Minibinder design against the class IV adenylate cyclase of a Desulfurococcaceae archaeon

Target sequence: MVTSREREVKLQIRDYEKVKETILRAGLKYTDTCLEEDYYYSHPCIDLSTTDEALRARKRRCNSSEHYTITYKGPRLIEESGLKTRLELEVELTSSQWGIIRSIIEKLGFNVVAKVSKARALYTSHCVNAYLDELLGVGFYLELEIKCESGEELVKKILVELSSSAQLVHETYLEICLKTKKCT

Starting binder: RRRTILEEILEEYPNSPAAQAAAQVLAELEAQGDPYIDIPDVLRKLRKRNPGLYRDFVKLYERWLAER

The predicted pose of the binder on its target:
């Protein structure tokens, strides 16, 4: 189980090749590609969307590994830097534990409100991770996650270089999928 | 070399025109010698080349994951 504060920005990609080139020039290295299938839950008596919370079950297959998680995300907070942060409570599980926990959640009255599928290419460095995503059926997005304090300067530099190739997006993938209704 | 998850999906559905089209895109990218090929590259080119086969491939992806 991991407690952390997610700090990230999201951009909609206009020119994928230029974005990838920029990420590589910034010193990030390709490390893996994963397929992710996310089930987002809510409850008729505890509507998580009204409190800006999220409950997610994720199945993730990477080139040589497989991961199953349950994640709670708290309300979004805007930092003075303009970056958005969220509390994350995350546990990694075996396939069977993940299936059982999803059944428990559903037996308690939670329902899947969205299924979000993506192909994610991971580019990593010490303080910044970049996720080049295809949100299946919808489009292409970049997420830049800050892992340590010095990563803020690198992200600002990357954003300047991407001003013509990508556009800042404030919505979560869950919100994009609910709005477009193209996420399967 | 290590088998990718894309290759696993393509091998599971060898008679699907969508899988065949994605396999062709992958082969073309590999032939160009690009050291940074990722799955979004393949899917982006497939989507641009044939949006219908792209949508069919998305259905294969989801079926493949659901069965596992």
């Amino acid at each position: 189980m991991v407690t952390s504060r997610e700090r990230e920005v999201k951009l909609q990609i206009r020119d994928y090749e230029k974005v990838k080139e920029t990420i590589l020039r910034a010193g990030l290295k390709y490390t893996d590609t994963c397929l992710e299938e996310d089930y987002y839950y809510s409850h008729p008596c505890i509507d998580l969307s009204t409190t800006d919370e999220a409950l997610r079950a994720r199945k993730r297959r990477c080139n040589s590994s497989e991961h199953y998680t349950i994640t709670y995300k708290g309300p979004r907070l805007i930092e003075e830097s303009g970056l958005k942060t969220r509390l994350e409570l995350e546990v990694e599980l075996t396939s069977s534990q993940w299936g059982i926990i999803r059944s428990i959640i559903e037996k308690l009255g939670f329902n899947v409100v969205a299924k979000v599928s993506k192909a994610r290419a991971l580019y990593t460095s010490h303080c910044v991770n970049a996720y080049l995503d295809e949100l299946l059926g919808v489009g292409f997005y970049l997420e830049l996650e800050i892992k340590c304090e010095s990563g803020e300067e690198l992200v600002k530099k990357i954003l300047v270089e991407l001003s013509s190739s990508a556009q800042l997006v404030h919505e979560t993938y869950l919100e994009i999928c609910l709005k477009t209704k193209k996420c399967t | 070399r290590r088998r990718t998850i894309l290759e696993e999906i393509l091998e599971e559905y060898p008679n699907s025109p969508a899988a065949q089209a994605a396999a062709q895109v992958l082969a073309e990218l590999e032939a160009q010698g690009d050291p940074y090929i990722d799955i979004p590259d393949v899917l982006r080119k497939l989507r641009k080349r044939n949006p219908g086969l792209y949508r069919d491939f998305v259905k294969l992806y989801e079926r493949w994951l659901a069965e596992r």

All structures and outcomes here are computed predictions, and none has been checked by experiment.

If the binder swaps arginine 2 to isoleucine, tyrosine 36 to alanine and glutamate 62 to asparagine go ahead, the starting design is predicted to remain the better binder. Originally, Arg2 grazes the target's Asn63, Tyr36 rests on its Leu24 and makes a backbone hydrogen bond to its Lys20, and Glu62 hydrogen-bonds to its Thr184. The mutant has no reliable pose, so the loss cannot be traced to one swap.

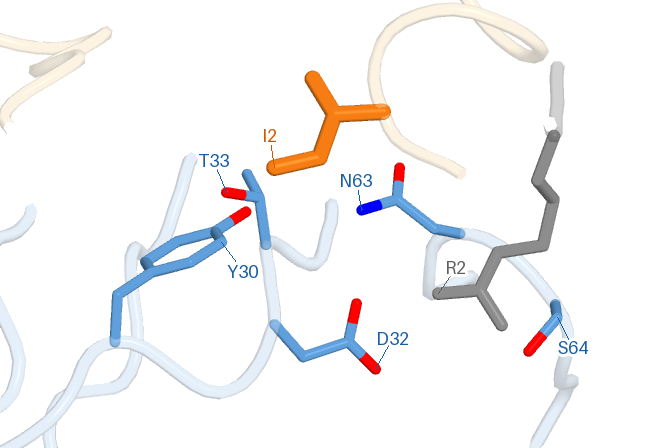
Arginine 2 to isoleucine, overlaid on the earlier pose, with the old side chain gray, the new one orange and target residues, including Asn63 and Ser64, blue. In every panel, a dashed line is a polar contact in that particular model; the description keeps to bonds found in a majority of the models.

With isoleucine 9 to valine, arginine 44 to tyrosine and tyrosine 54 to arginine, binding drops sharply, per the model. In the running best, Ile9 hardly reaches the target's Leu35, Arg44 forms a salt bridge with its Glu17, and Tyr54 hydrogen-bonds to its Glu134 and Gly137 backbone. Flexible arginine may be a poor substitute for a rigid ring holding those bonds, but no dependable pose is available to confirm this.

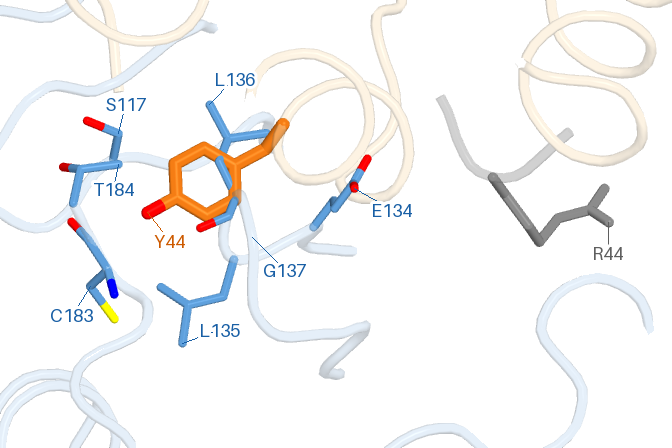
Arginine 44 to tyrosine, overlaid on the earlier pose, with target residues including Glu134, Leu136 and Gly137.

On this prediction, isoleucine 5 to glutamine with arginine 47 to tyrosine would make binding weaker. Ile5, in the first helix, nestles against the target's Leu35, Arg61, Cys62 and Asn63, while Arg47 hydrogen-bonds to the backbone of the target's Val138. A polar amide probably suits the Leu35 patch less well, and tyrosine may miss the backbone bond. The mutant's placement is uncertain, so either could be responsible.

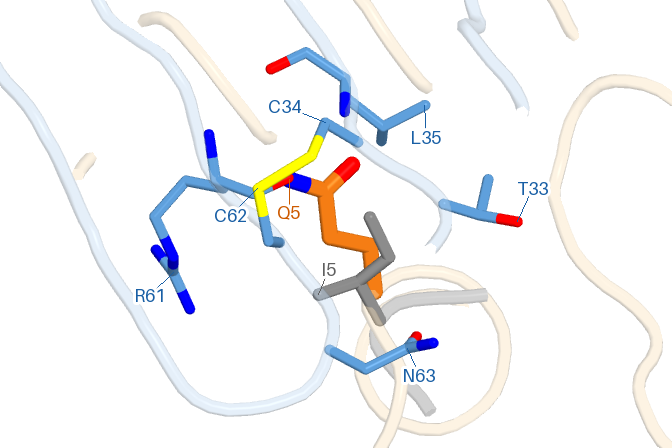
Isoleucine 5 to glutamine, overlaid on the earlier pose, with the target's Leu35, Arg61, Cys62 and Asn63.

Think of glutamate 62 to arginine with leucine 65 to methionine as an upgrade to predicted binding. Both lie in the fourth helix. Where Glu62 bonds to the target's Thr184, Arg62 makes a salt bridge with its Glu37 and hydrogen bonds to its Ser117 and Cys183 backbone, despite the like charge of its Lys115 nearby. Met65 keeps leucine's contacts with the target's Lys59 and Arg61 and reaches its Leu35 in place of its Glu37. Charge pairing and flexible nonpolar packing may both contribute. This mutant becomes the running best.

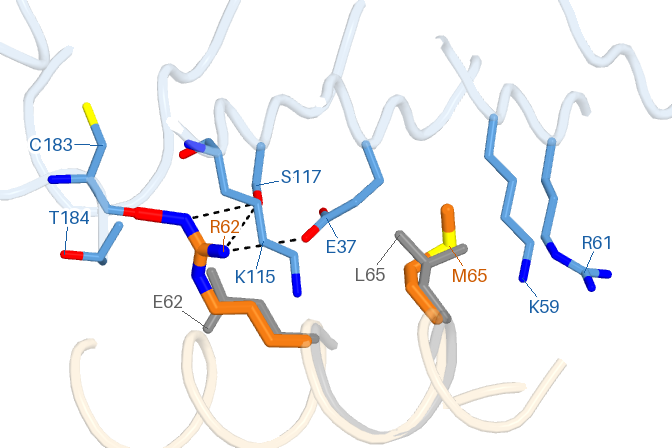
Leucine 65 to methionine and glutamate 62 to arginine, with the target's Glu37, Lys59, Arg61, Ser117 and Cys183.

The binder with aspartate 38 to serine, leucine 43 to serine and asparagine 50 to aspartate is a much stronger predicted hit than the running best. Loop residue Asp38 bonds to the target's Tyr16, Tyr123 and Lys20, whereas Ser38 lies against its Tyr30, and the binder's Asp34 now pairs with that lysine. In the third helix, Leu43 only leans on the target's Glu134, while Ser43 hydrogen-bonds to it and touches the target's Phe140. Binder position 50 makes no lasting contact either way. The small serines may let this region seat better, though no swap is tested alone. All three carry forward in the new running best.

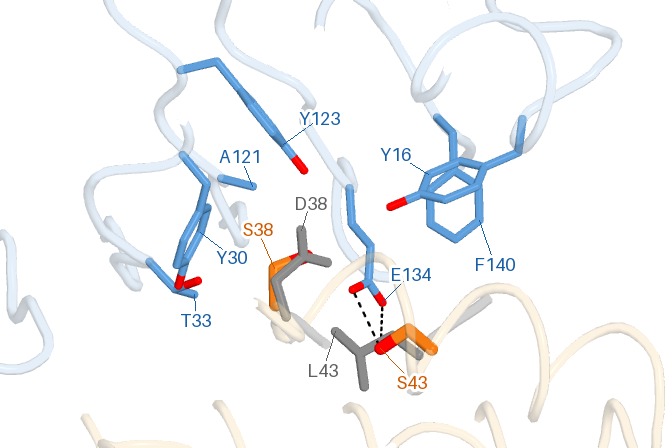
Aspartate 38 to serine and leucine 43 to serine, with the target's Tyr16, Tyr30, Tyr123, Glu134 and Phe140.

For proline 40 to threonine with serine 43 to aspartate, predicted binding is steady. Pro40 sits among the target's Tyr16, Ala119, Ala121, Glu134 and Phe140. Thr40 covers less of that surface but hydrogen-bonds to the tyrosine. Asp43 loses serine's bond to the target's Glu134 and sets negative charges side by side. Gains elsewhere, including a salt bridge from the binder's Glu8 to the target's Arg61, may compensate. The running best stays.

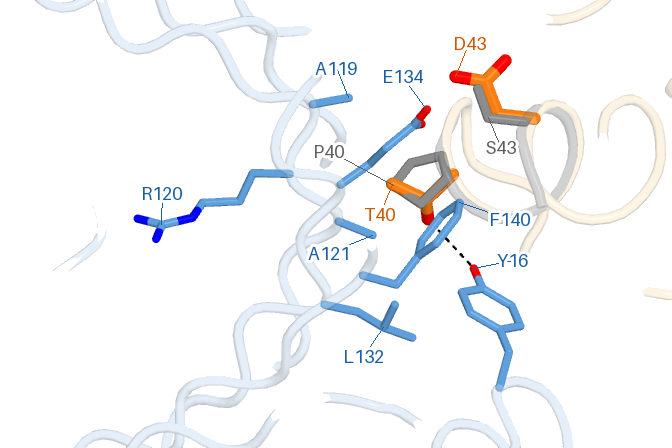
Proline 40 to threonine and serine 43 to aspartate, with the target's Tyr16, Ala119, Glu134 and Phe140.

If arginine 44 to lysine and tyrosine 61 to lysine go ahead, the running best is expected to be the better binder by far. Arg44 lies against the target's Tyr16 and Phe140, and the binder's Tyr61 covers the target's Leu35 and Leu136. The mutant yields no trustworthy pose. Since the first swap conserves charge, the likelier cause is replacing a ring with a charged chain on those leucines.

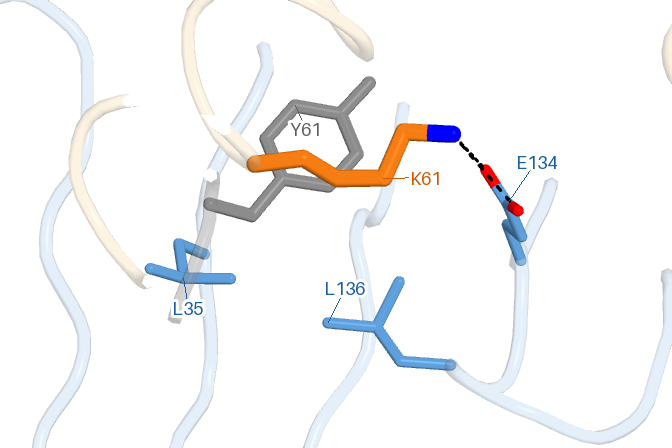
Tyrosine 61 to lysine, with the target's Leu35, Glu134 and Leu136.

With serine 38 to aspartate and arginine 68 to leucine, binding falls steeply, per the model. The restored Asp38 leaves the target's Tyr30 and bonds again to its Tyr16 and Tyr123, while the binder's Asp41 loses its hydrogen bonds to that same Tyr16. Terminal Leu68 keeps arginine's backbone bond to the target's Lys59 and its contact with the target's Arg61. This suggests that Asp38 competes with a better arrangement around Asp41, although the leucine may share the blame.

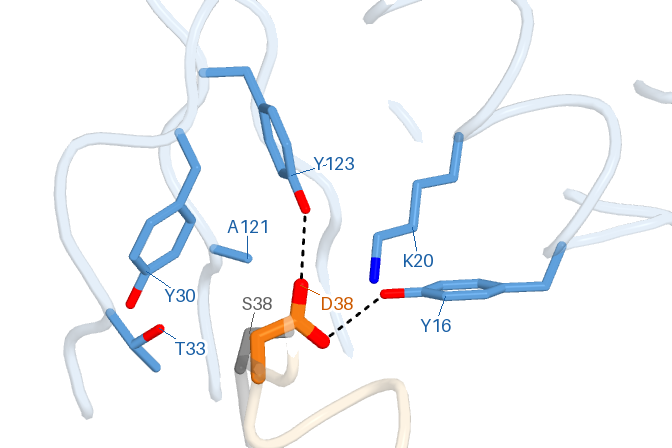
Serine 38 to aspartate, with the target's Tyr16, Lys20, Tyr30 and Tyr123.

On this prediction, arginine 44 to asparagine with tyrosine 61 to phenylalanine would make binding no different. Asn44 still touches the target's Tyr16 and Phe140 and adds a hydrogen bond to its Glu17. Phe61 covers the target's Leu35 and Leu136 as tyrosine does, suggesting that the ring matters more than the hydroxyl. Neither swap is kept.

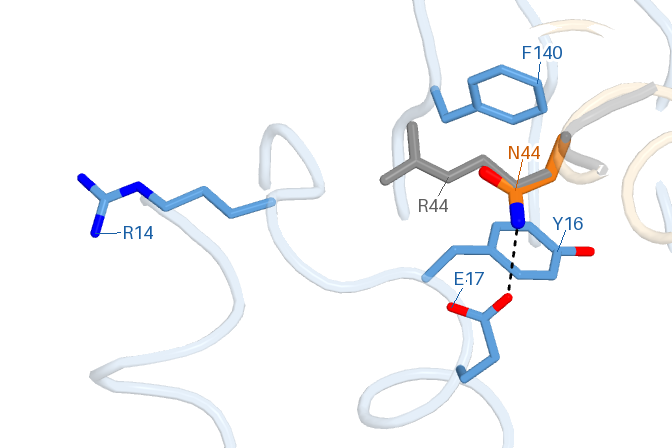
Arginine 44 to asparagine, with the target's Tyr16, Glu17 and Phe140.

Think of aspartate 34 to phenylalanine with arginine 68 to glutamine as neutral for predicted binding. Loop residue Phe34 gives up the salt bridge to the target's Lys20 and finds no replacement. Gln68 loses the backbone bond to the target's Lys59 but hydrogen-bonds to its Arg61, without arginine's charge repulsion. These effects may cancel, or both sites may matter little. The running best is unchanged.

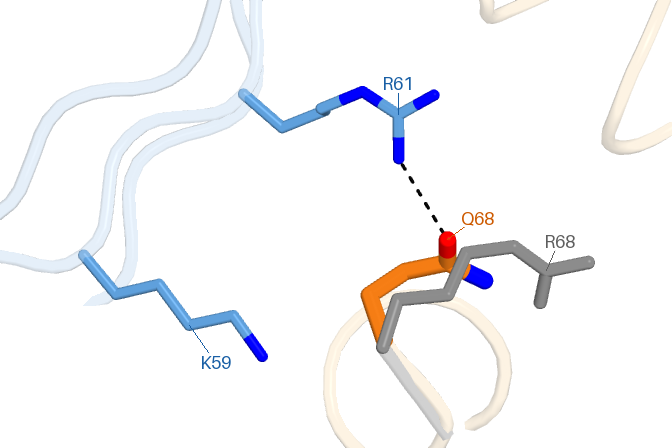
Arginine 68 to glutamine, with the target's Lys59 and Arg61.

The binder with tyrosine 36 to glycine and arginine 44 to phenylalanine is a comparable predicted hit to the running best. Tyr36 rests on the target's Tyr30, which Gly36 only brushes, so that loop contact appears dispensable. Phe44 takes arginine's place against the target's Tyr16 and Phe140, with no evident reward for an aromatic ring. The swaps are set aside.

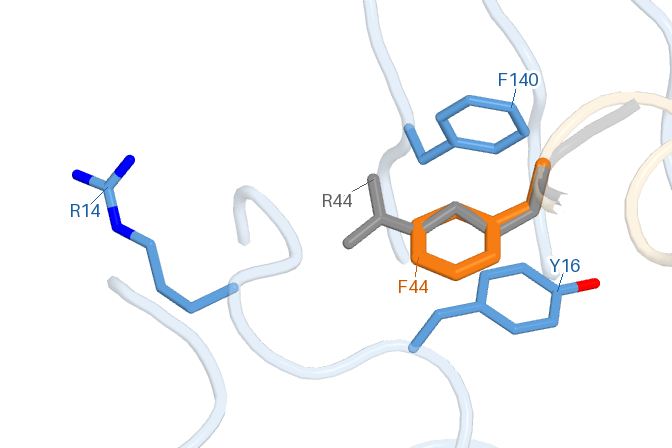
Arginine 44 to phenylalanine, with the target's Arg14, Tyr16 and Phe140.

For arginine 44 to leucine with arginine 47 to leucine, modelled binding holds level. Leu44 preserves the contacts with the target's Tyr16 and Phe140, while Leu47 scarcely reaches the phenylalanine that Arg47 leans on. Neither arginine forms a salt bridge with the target in the running best, which may be why their charges are not missed. This mutant is not adopted.

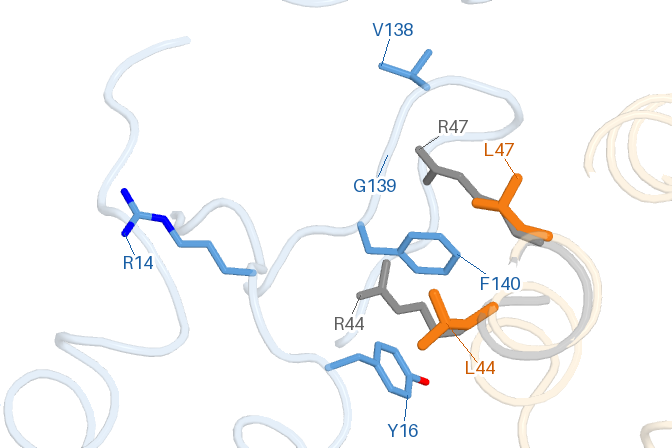
Arginine 44 to leucine and arginine 47 to leucine, with the target's Tyr16 and Phe140.

If isoleucine 37 to aspartate, tyrosine 61 to phenylalanine and arginine 68 to alanine go ahead, the running best is predicted to be much the better binder. No reliable pose emerges. Phe61 is tolerated in an earlier mutant, so suspicion falls on the other swaps. Ile37 only skims the target's Tyr30, but a charge there might disturb the binder's loop, and Ala68 is probably too short to reach the target's Arg61. The contacts do not settle it.

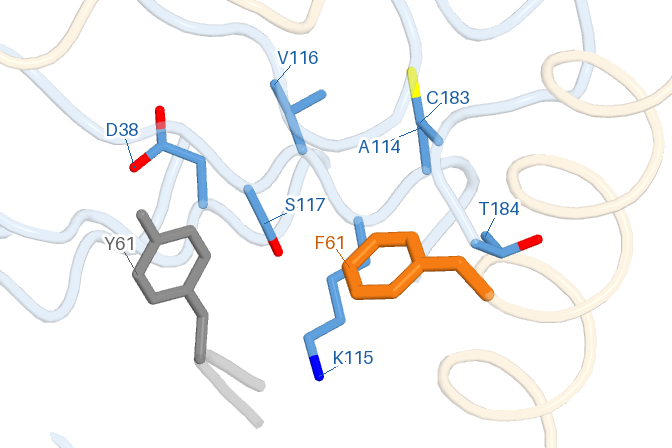
Tyrosine 61 to phenylalanine, overlaid on the earlier pose, with target residues including Lys115, Ser117 and Cys183.

With arginine 44 to alanine, glycine 52 to alanine and tyrosine 61 to phenylalanine, binding holds steady, per the model. Even Ala44 touches the target's Tyr16 and Phe140, so a long side chain seems unnecessary. Binder position 52, in the fourth helix, stays clear of the target, and Phe61 again covers the target's Leu35 and Leu136. The running best stands.

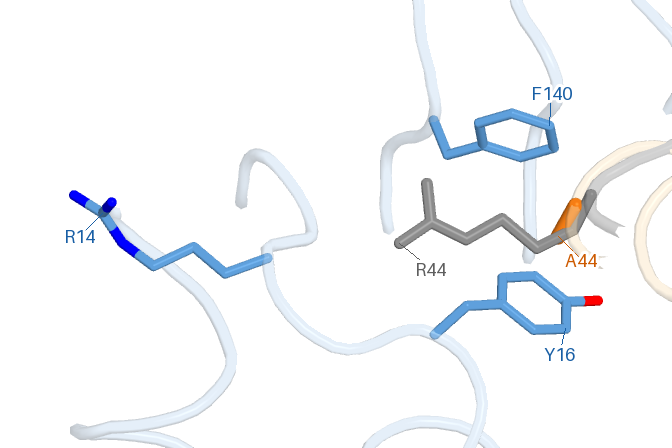
Arginine 44 to alanine, with the target's Arg14, Tyr16 and Phe140.

On this prediction, arginine 44 to alanine, lysine 59 to arginine and tyrosine 61 to phenylalanine would leave binding about the same. Ala44 and Phe61 sit as in the previous mutant. Binder position 59, also in the fourth helix, has no stable target contact with either side chain, which fits the lack of effect. Nothing carries forward.

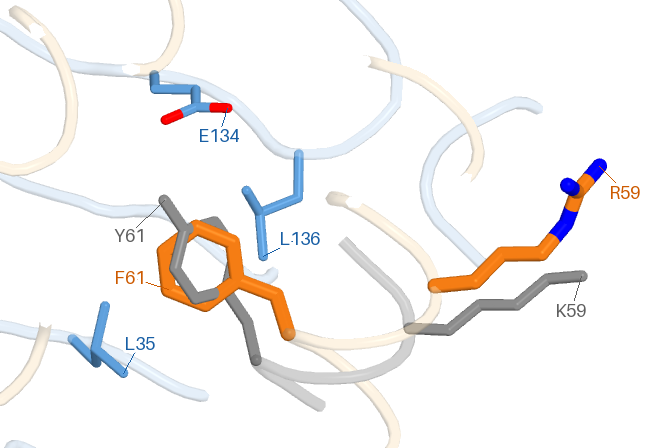
Tyrosine 61 to phenylalanine and lysine 59 to arginine, with the target's Leu35, Glu134 and Leu136.

Think of isoleucine 9 to tyrosine with methionine 65 to isoleucine as a downgrade to predicted binding. Tyr9 loses isoleucine's faint contact with the target's Leu35. Ile65 still meets the target's Leu35 and Glu37 but lets go of its Lys59 and Arg61, and the binder's Trp64 also leaves that arginine. A shorter side chain branched next to the backbone may fit this helix end poorly, though Tyr9 could also upset the fold.

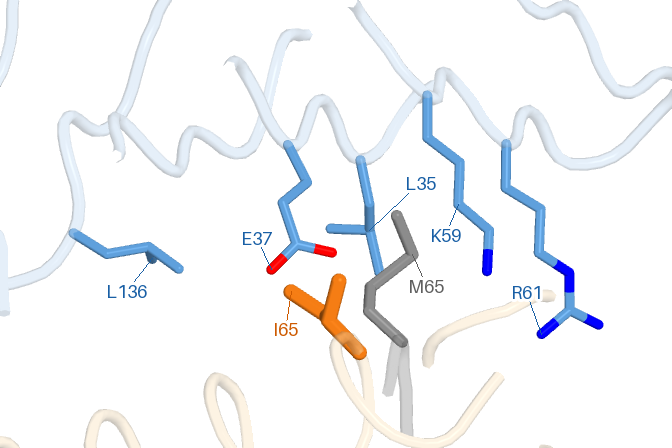
Methionine 65 to isoleucine, with the target's Leu35, Glu37, Lys59 and Arg61.

The binder with arginine 44 to glutamine, valine 58 to proline and tyrosine 61 to aspartate is a far weaker predicted hit than the running best, and cannot be placed with confidence. Binder position 44 accepts varied side chains, so the other swaps are likelier causes. Val58 touches the target's Leu136 from within the fourth helix, which proline could kink, and Asp61 would bring charge to the target leucines that Tyr61 covers.

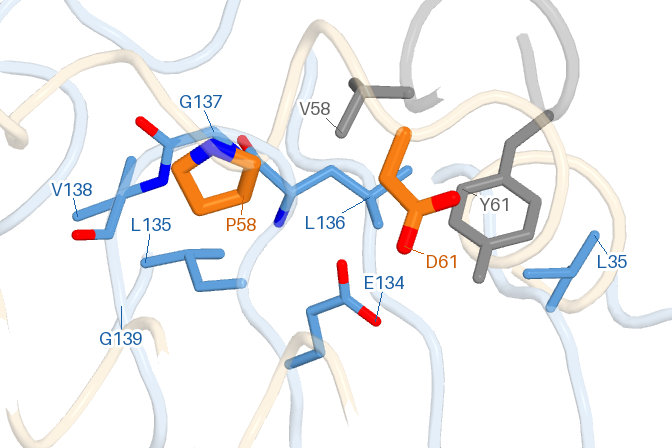
Tyrosine 61 to aspartate and valine 58 to proline, overlaid on the earlier pose, with the target's Leu35 and Leu136.

The best design overall carries Ser38, Ser43, Asp50, Arg62 and Met65. It is predicted to bind far better than the starting binder, with a confidently modelled interface.

Final binder: RRRTILEEILEEYPNSPAAQAAAQVLAELEAQGDPYISIPDVSRKLRKRDPGLYRDFVKLYRRWMAER

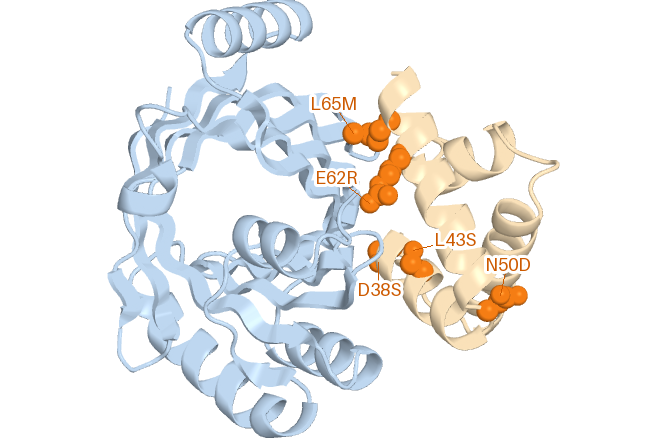
The final complex, with the target pale blue, the binder pale orange and side chains that differ from the start as orange spheres.

The predictions favor nonpolar cover over the target's Leu35 and Leu136, supplied by the binder's Ile5, Ile39, Val58, Trp64, Met65 and a tyrosine or phenylalanine at 61. Around the target's Tyr16 and Lys20, they favor a small neutral residue at binder position 38, with Pro40 packing and Asp41 hydrogen bonding alongside. The target's Glu134 takes hydrogen bonds from Tyr54 and Ser43, though the serine appears replaceable. Arg62 arrives together with Met65 and, in the final model, bonds to the target's Cys183 backbone.

Binder position 44 is permissive, and positions 34, 36 and 47 also tolerate some change. The predictions disfavor mutants with a charge at binder position 61, aspartate at 37 or 38, proline at 58, glutamine at 5, arginine at 54 or isoleucine at 65, and leucine or alanine at 68 is also suspect. Each of these comes with other swaps, so its individual cost remains an inference.